Nanobody variants against bacterial acyl carrier protein

Target, bacterial acyl carrier protein: MPTEDKLKKIFAEALGIPHGIVDDNLKYAELAEWDSVAHMTLIAAIEEAFDIMMDAEDVIEMSSFVRAKQIVAKYHQ

Starting nanobody, numbered sequentially along the chain: QVQLVESGGGVVQAGGSLRLSCAASGSGIKIDNMAWYRQAPGNVRRLVAAIAILLNEINYEDSVRGRFTISRDNAENTVSLQMNSLKPEDTAIYYCNVFARPNPRALLRQSWGQGTQVTVSS

All structures and binding effects were computed, not measured.

Were the binder to take on L55Y in CDR2 and L108K in CDR3, the predicted result would be a large loss of binding. Leu55 had rested against target Tyr28, Ser36, His39 and Ile60, and Leu108 against target Ile43 and Ala44. The variant could not be placed reliably. Extra bulk at 55 or charge on a nonpolar patch at 108 may have been responsible.

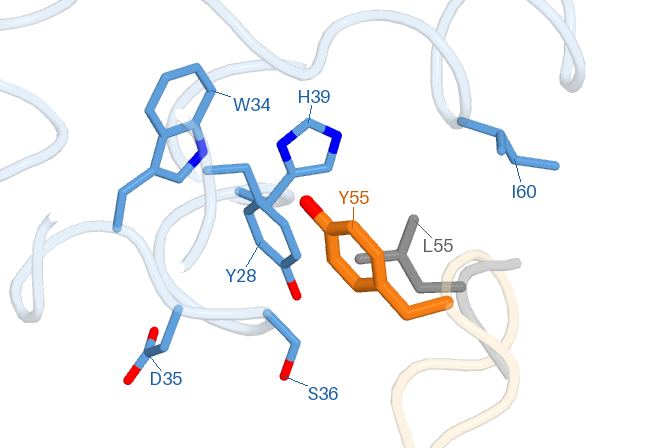
L55Y laid onto the earlier pose, with the old side chain gray, the new one orange, and target residues including Tyr28, His39 and Ile60 blue. Each close-up shows one of several predicted models, with close polar atoms joined by dashes; the discussion ignores those that don't recur across predictions.

Following F99R in CDR3, the modelled complex was far less stable. Phe99 had covered Met40, Thr41 and Ala44 on a target helix, and no dependable pose emerged with arginine. This largely nonpolar surface probably could not compensate for burying a charge.

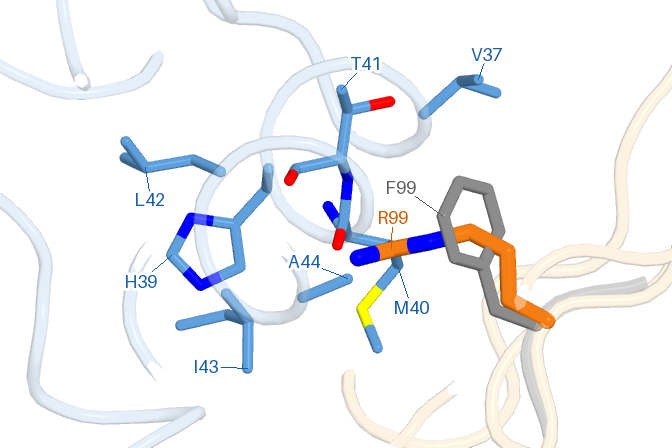
F99R laid onto the earlier pose, beside target Met40, Thr41 and Ala44.

With L107I and L108D in CDR3, the binder was expected to bind far less tightly. Leu107 had touched target Glu47 and Met53, and the new contacts were uncertain. Aspartate at 108 plausibly suited neither the nonpolar patch nor the target's nearby Glu47, though its effect was not isolated.

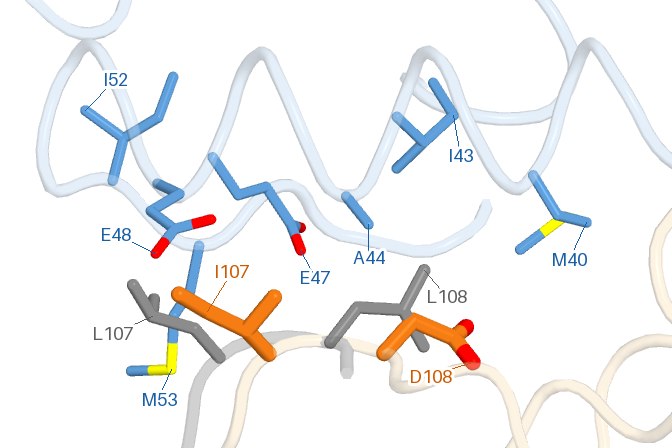
L107I and L108D with target Ile43, Ala44, Glu47 and Met53.

L54F in CDR2 together with F99K was predicted to be strongly detrimental relative to the parent sequence, still the starting design. Leu54 had contacted target Val59, but the variant had no trustworthy placement. Lysine may have repeated arginine's problem at 99.

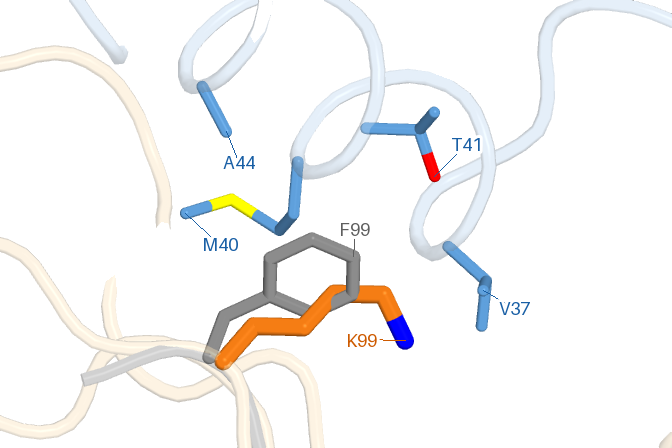
F99K laid onto the earlier pose, near target Val37, Met40, Thr41 and Ala44.

Were the binder to adopt A106S in CDR3, predicted binding would hardly change. Either residue only grazed target Met53, which suggested a peripheral position. The swap was not kept.

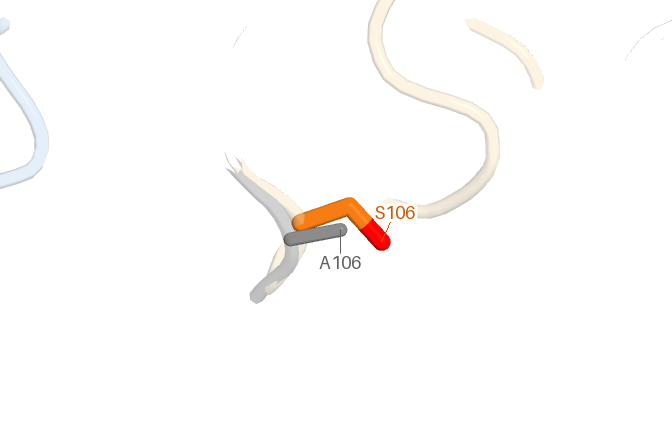
A106S, with no target residue close enough to draw.

Following I31V in CDR1 and L107R, the modelled complex was more stable. Position 31 made no steady target contact before or after. Arg107 gave up leucine's contact with target Met53, lay along Glu47 and Glu48, and formed a salt bridge with Asp51. A long, positive side chain seemed well matched to this acidic patch, although the swaps were not tested separately. Both entered the parent sequence.

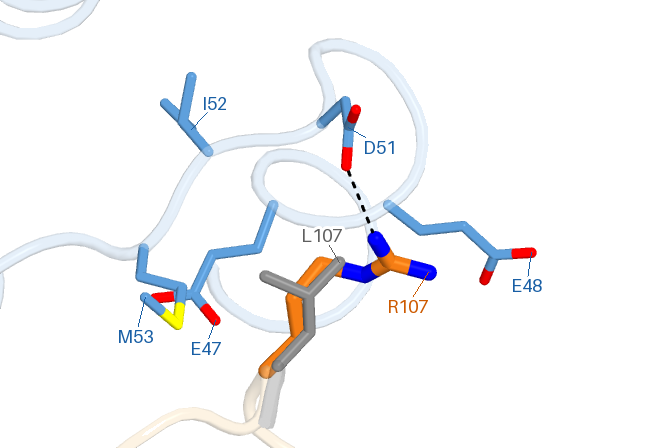
L107R with target Glu47, Glu48, Asp51 and Met53.

With L54I, the binder was expected to bind about as tightly as before. The branched isoleucine retained leucine's contacts with target Met40, Val59 and Ile60 and also reached Ala56. That brought no clear benefit, and Leu54 stayed.

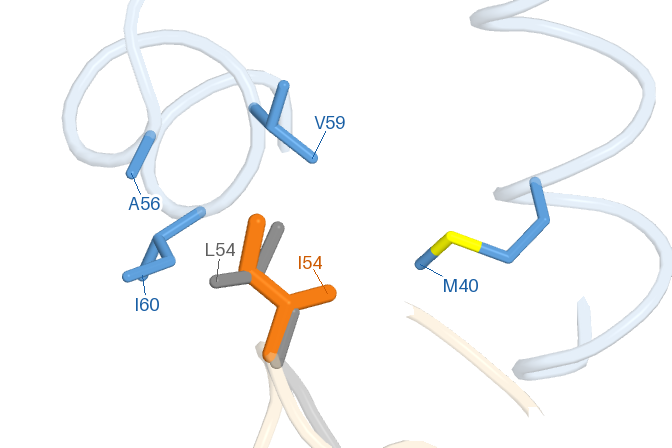
L54I with target Met40, Ala56, Val59 and Ile60.

L55V with the CDR3 swap R105W was predicted to be roughly neutral. Leu55 had touched target Tyr28, Ser36, His39, Met40 and Ile60, whereas the shorter valine reached only Ile60. Binder Glu57 also lost its hydrogen bond to target Tyr28, and position 105 merely brushed target Met53 either way. The contacts did not explain why these losses cost so little. Neither swap was kept.

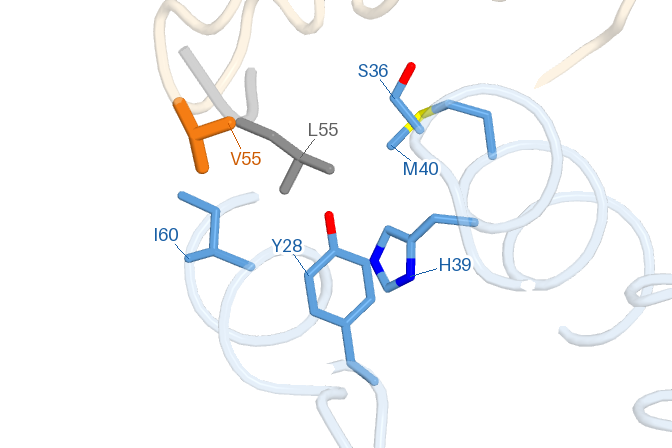
L55V with target Tyr28, Ser36, His39, Met40 and Ile60.

Were the binder to take on L55D and, in CDR3, R109T, predicted binding would fall sharply. Asp55 held no steady target contact, and Thr109 lost arginine's faint touch on target Glu48. Since valine had been tolerated at 55, aspartate's charge was a likelier cause than its size, though R109T may have contributed.

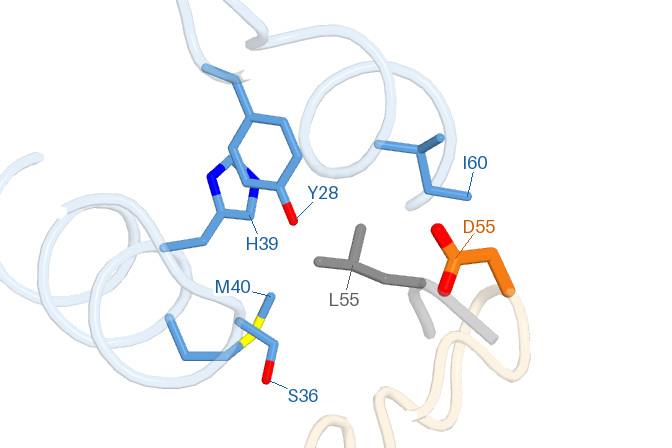
L55D with target Tyr28, His39, Met40 and Ile60.

Following E57Y in CDR2 and R107S, the computed complex was much less stable. Glu57 had hydrogen-bonded to target Tyr28 and Arg107 had paired with target Asp51, while the variant's pose was uncertain. Serine could not supply that salt bridge, and the bulkier tyrosine may have fitted poorly.

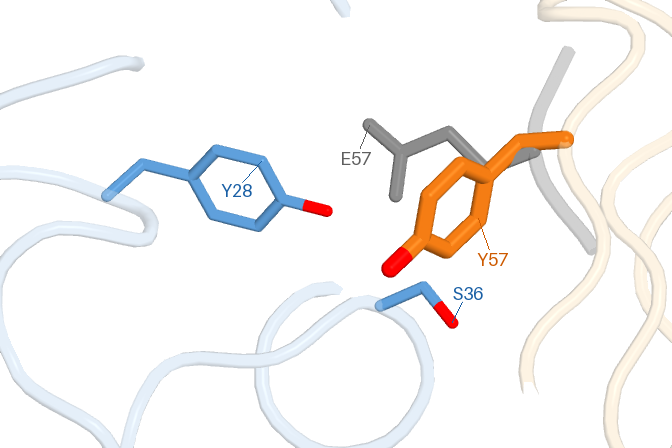
E57Y laid onto the earlier pose, beside target Tyr28 and Ser36.

With R107Y alone, the binder was expected to bind less tightly. Tyrosine lay against target Glu47, Glu48, Asp51 and Met53, but a hydrogen bond replaced the salt bridge to Asp51. Positive charge apparently mattered more here than broader coverage, and Arg107 stayed.

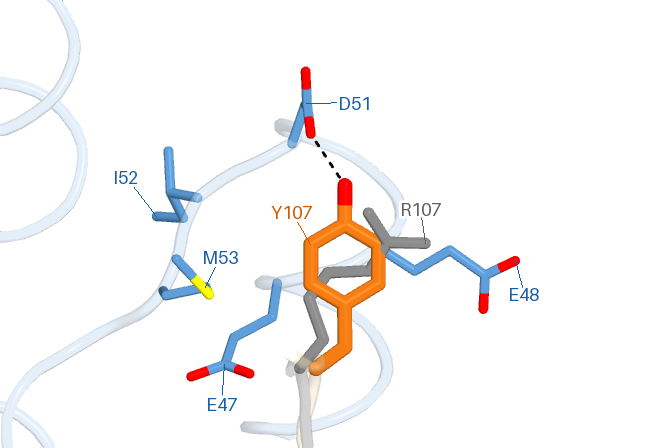
R107Y with target Glu47, Glu48, Asp51 and Met53.

A35D in CDR1 together with L108D was predicted to be highly detrimental. Ala35 had lightly touched target Val37, while Leu108 had sat on target Met40, Ile43 and Ala44. No reliable pose was found. Both swaps put a negative charge beside nonpolar surface, so either could have caused the loss.

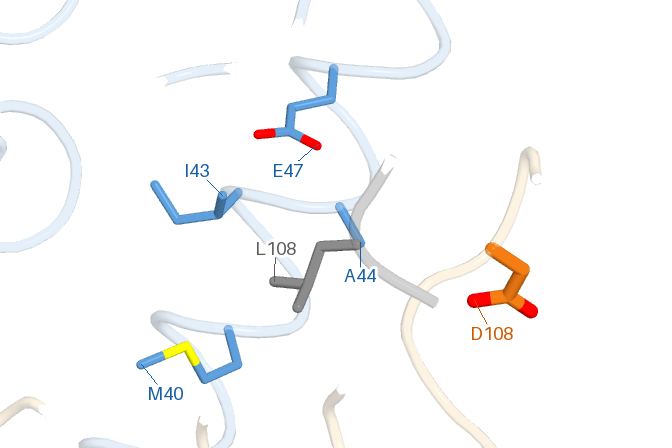
L108D laid onto the earlier pose, near target Met40, Ile43, Ala44 and Glu47.

Were the binder to adopt N33L in CDR1 and A52S in CDR2, predicted binding would improve. Asn33 had contacted only target Met40, whereas leucine spread across Ser36, Val37 and Met40. Position 52 skimmed target Ser36 before and after. Wider hydrophobic packing at 33 was a plausible explanation, but the gain belonged to the pair, and both were carried forward.

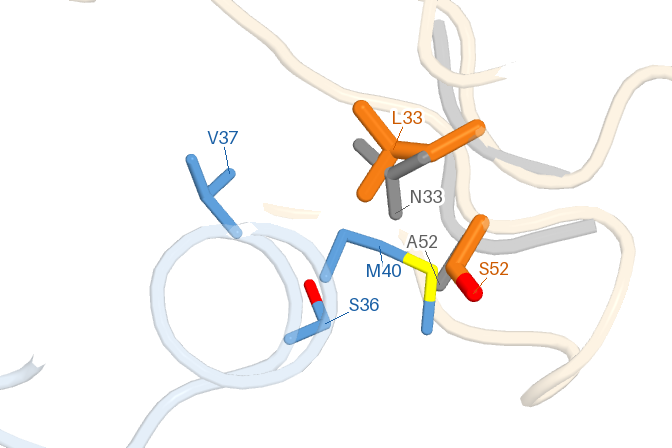
N33L and A52S with target Ser36, Val37 and Met40.

Following F99Y and L108F, the modelled complex was far less stable. Tyr99 added contact with target Ala44 and a hydrogen bond to Thr41, and Phe108 retained leucine's partners. Elsewhere, binder Leu33 lost target Ser36 and binder Leu55 lost target Met40. The larger side chains may have shifted the fit, but the contacts did not readily explain so large a drop.

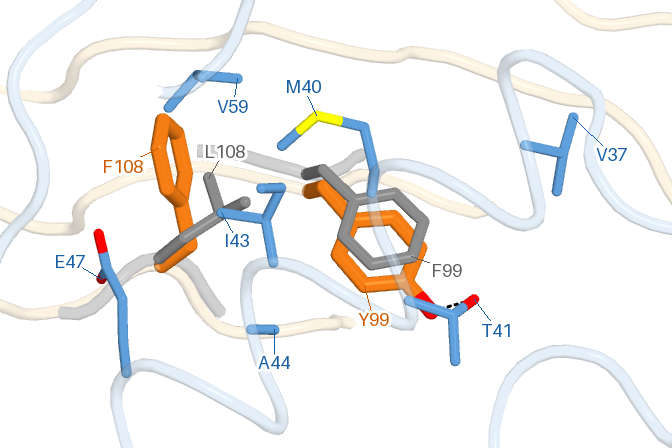
F99Y and L108F with target Met40, Thr41, Ile43 and Ala44.

With L54I, now made on the parent sequence carrying Leu33 and Ser52, the binder was expected to bind more tightly. Here Leu54 had reached only target Val59 and Ile60. Isoleucine added Met40 and Ala56, while binder Leu55 let go of Met40. The swap was kept, and its earlier neutral result suggested that its value depended on the surrounding residues.

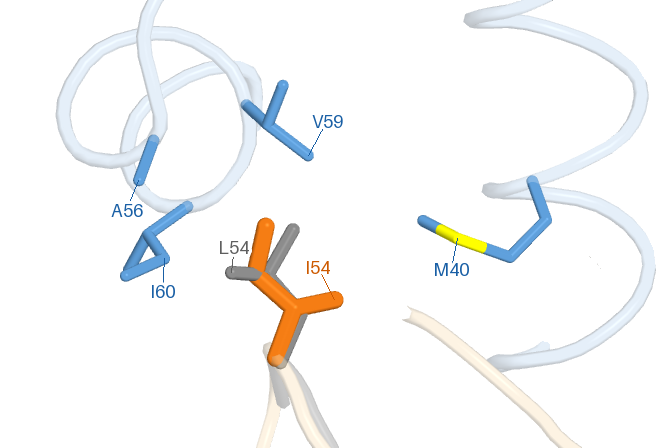
L54I beside target Met40, Ala56, Val59 and Ile60.

I54F with L55F was predicted to be detrimental relative to that new parent sequence. Phe54 kept isoleucine's partners, but Phe55 touched only target His39 and Met40, losing Tyr28, Ser36 and Ile60. Binder Glu57 also parted from target Tyr28. The neutral Val55 variant had lost Tyr28 too, so aromatic crowding or the missing Ile60 contact seemed the better explanation.

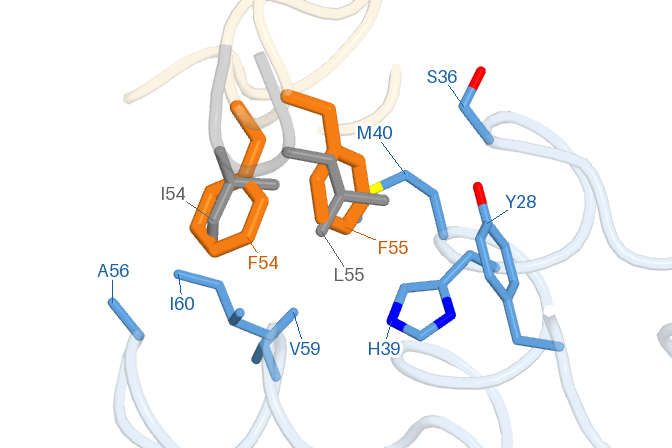
I54F and L55F with target Tyr28, His39, Met40, Val59 and Ile60.

Were the binder to take on E57Q and, in CDR3, R101Y, the predicted result would be a large loss of binding. Gln57 preserved the hydrogen bond to target Tyr28, although neither it nor binder Leu55 now rested against that ring. Arg101 had formed a salt bridge with target Glu47 and a hydrogen bond to the Met54 backbone, while tyrosine only hydrogen-bonded to Glu47. The lost charge pairing probably mattered, but it was not isolated.

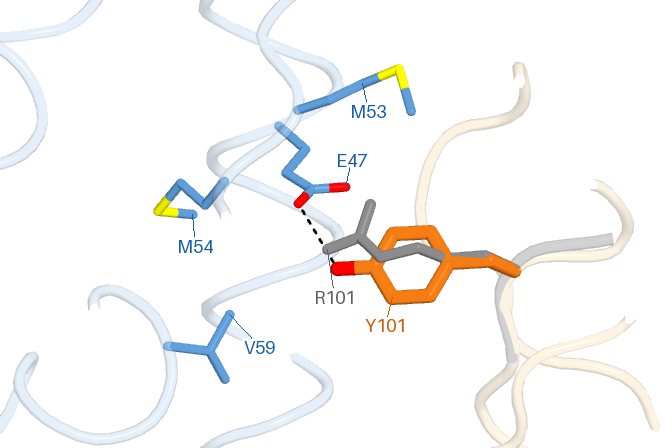
R101Y with target Glu47, Met53, Met54 and Val59.

The best design carried I31V, N33L, A52S, L54I and L107R. It had a confidently modelled interface and was predicted to bind far better than the start.

Final sequence: QVQLVESGGGVVQAGGSLRLSCAASGSGIKVDLMAWYRQAPGNVRRLVAAISIILNEINYEDSVRGRFTISRDNAENTVSLQMNSLKPEDTAIYYCNVFARPNPRARLRQSWGQGTQVTVSS

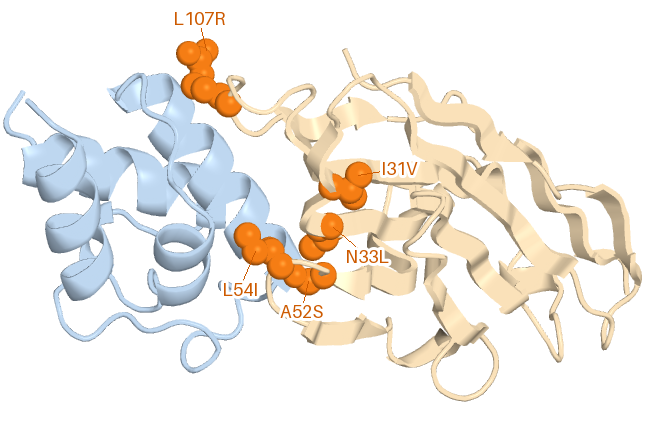
The whole final complex, with the target pale blue, the binder pale orange and side chains that differ from the start as orange spheres.

Overall, the predictions favored nonpolar side chains over the target surface around Val37, Met40, Ile43 and Ile60, supplied by binder Leu33, framework Leu47, Ile54, Leu55, Phe99 and Leu108. Beside that surface they favored arginines at binder 101 and 107, paired with target Glu47 and Asp51. Binder Glu57 and Asn59 added hydrogen bonds to target Tyr28 and Ser36, though the former bond seemed dispensable in one variant and Asn59 was never varied. The changes to avoid, many seen only in paired swaps, were charge at binder 35, 55, 99 or 108, larger aromatic side chains at 54, 55, 99 or 108, and removal of either arginine.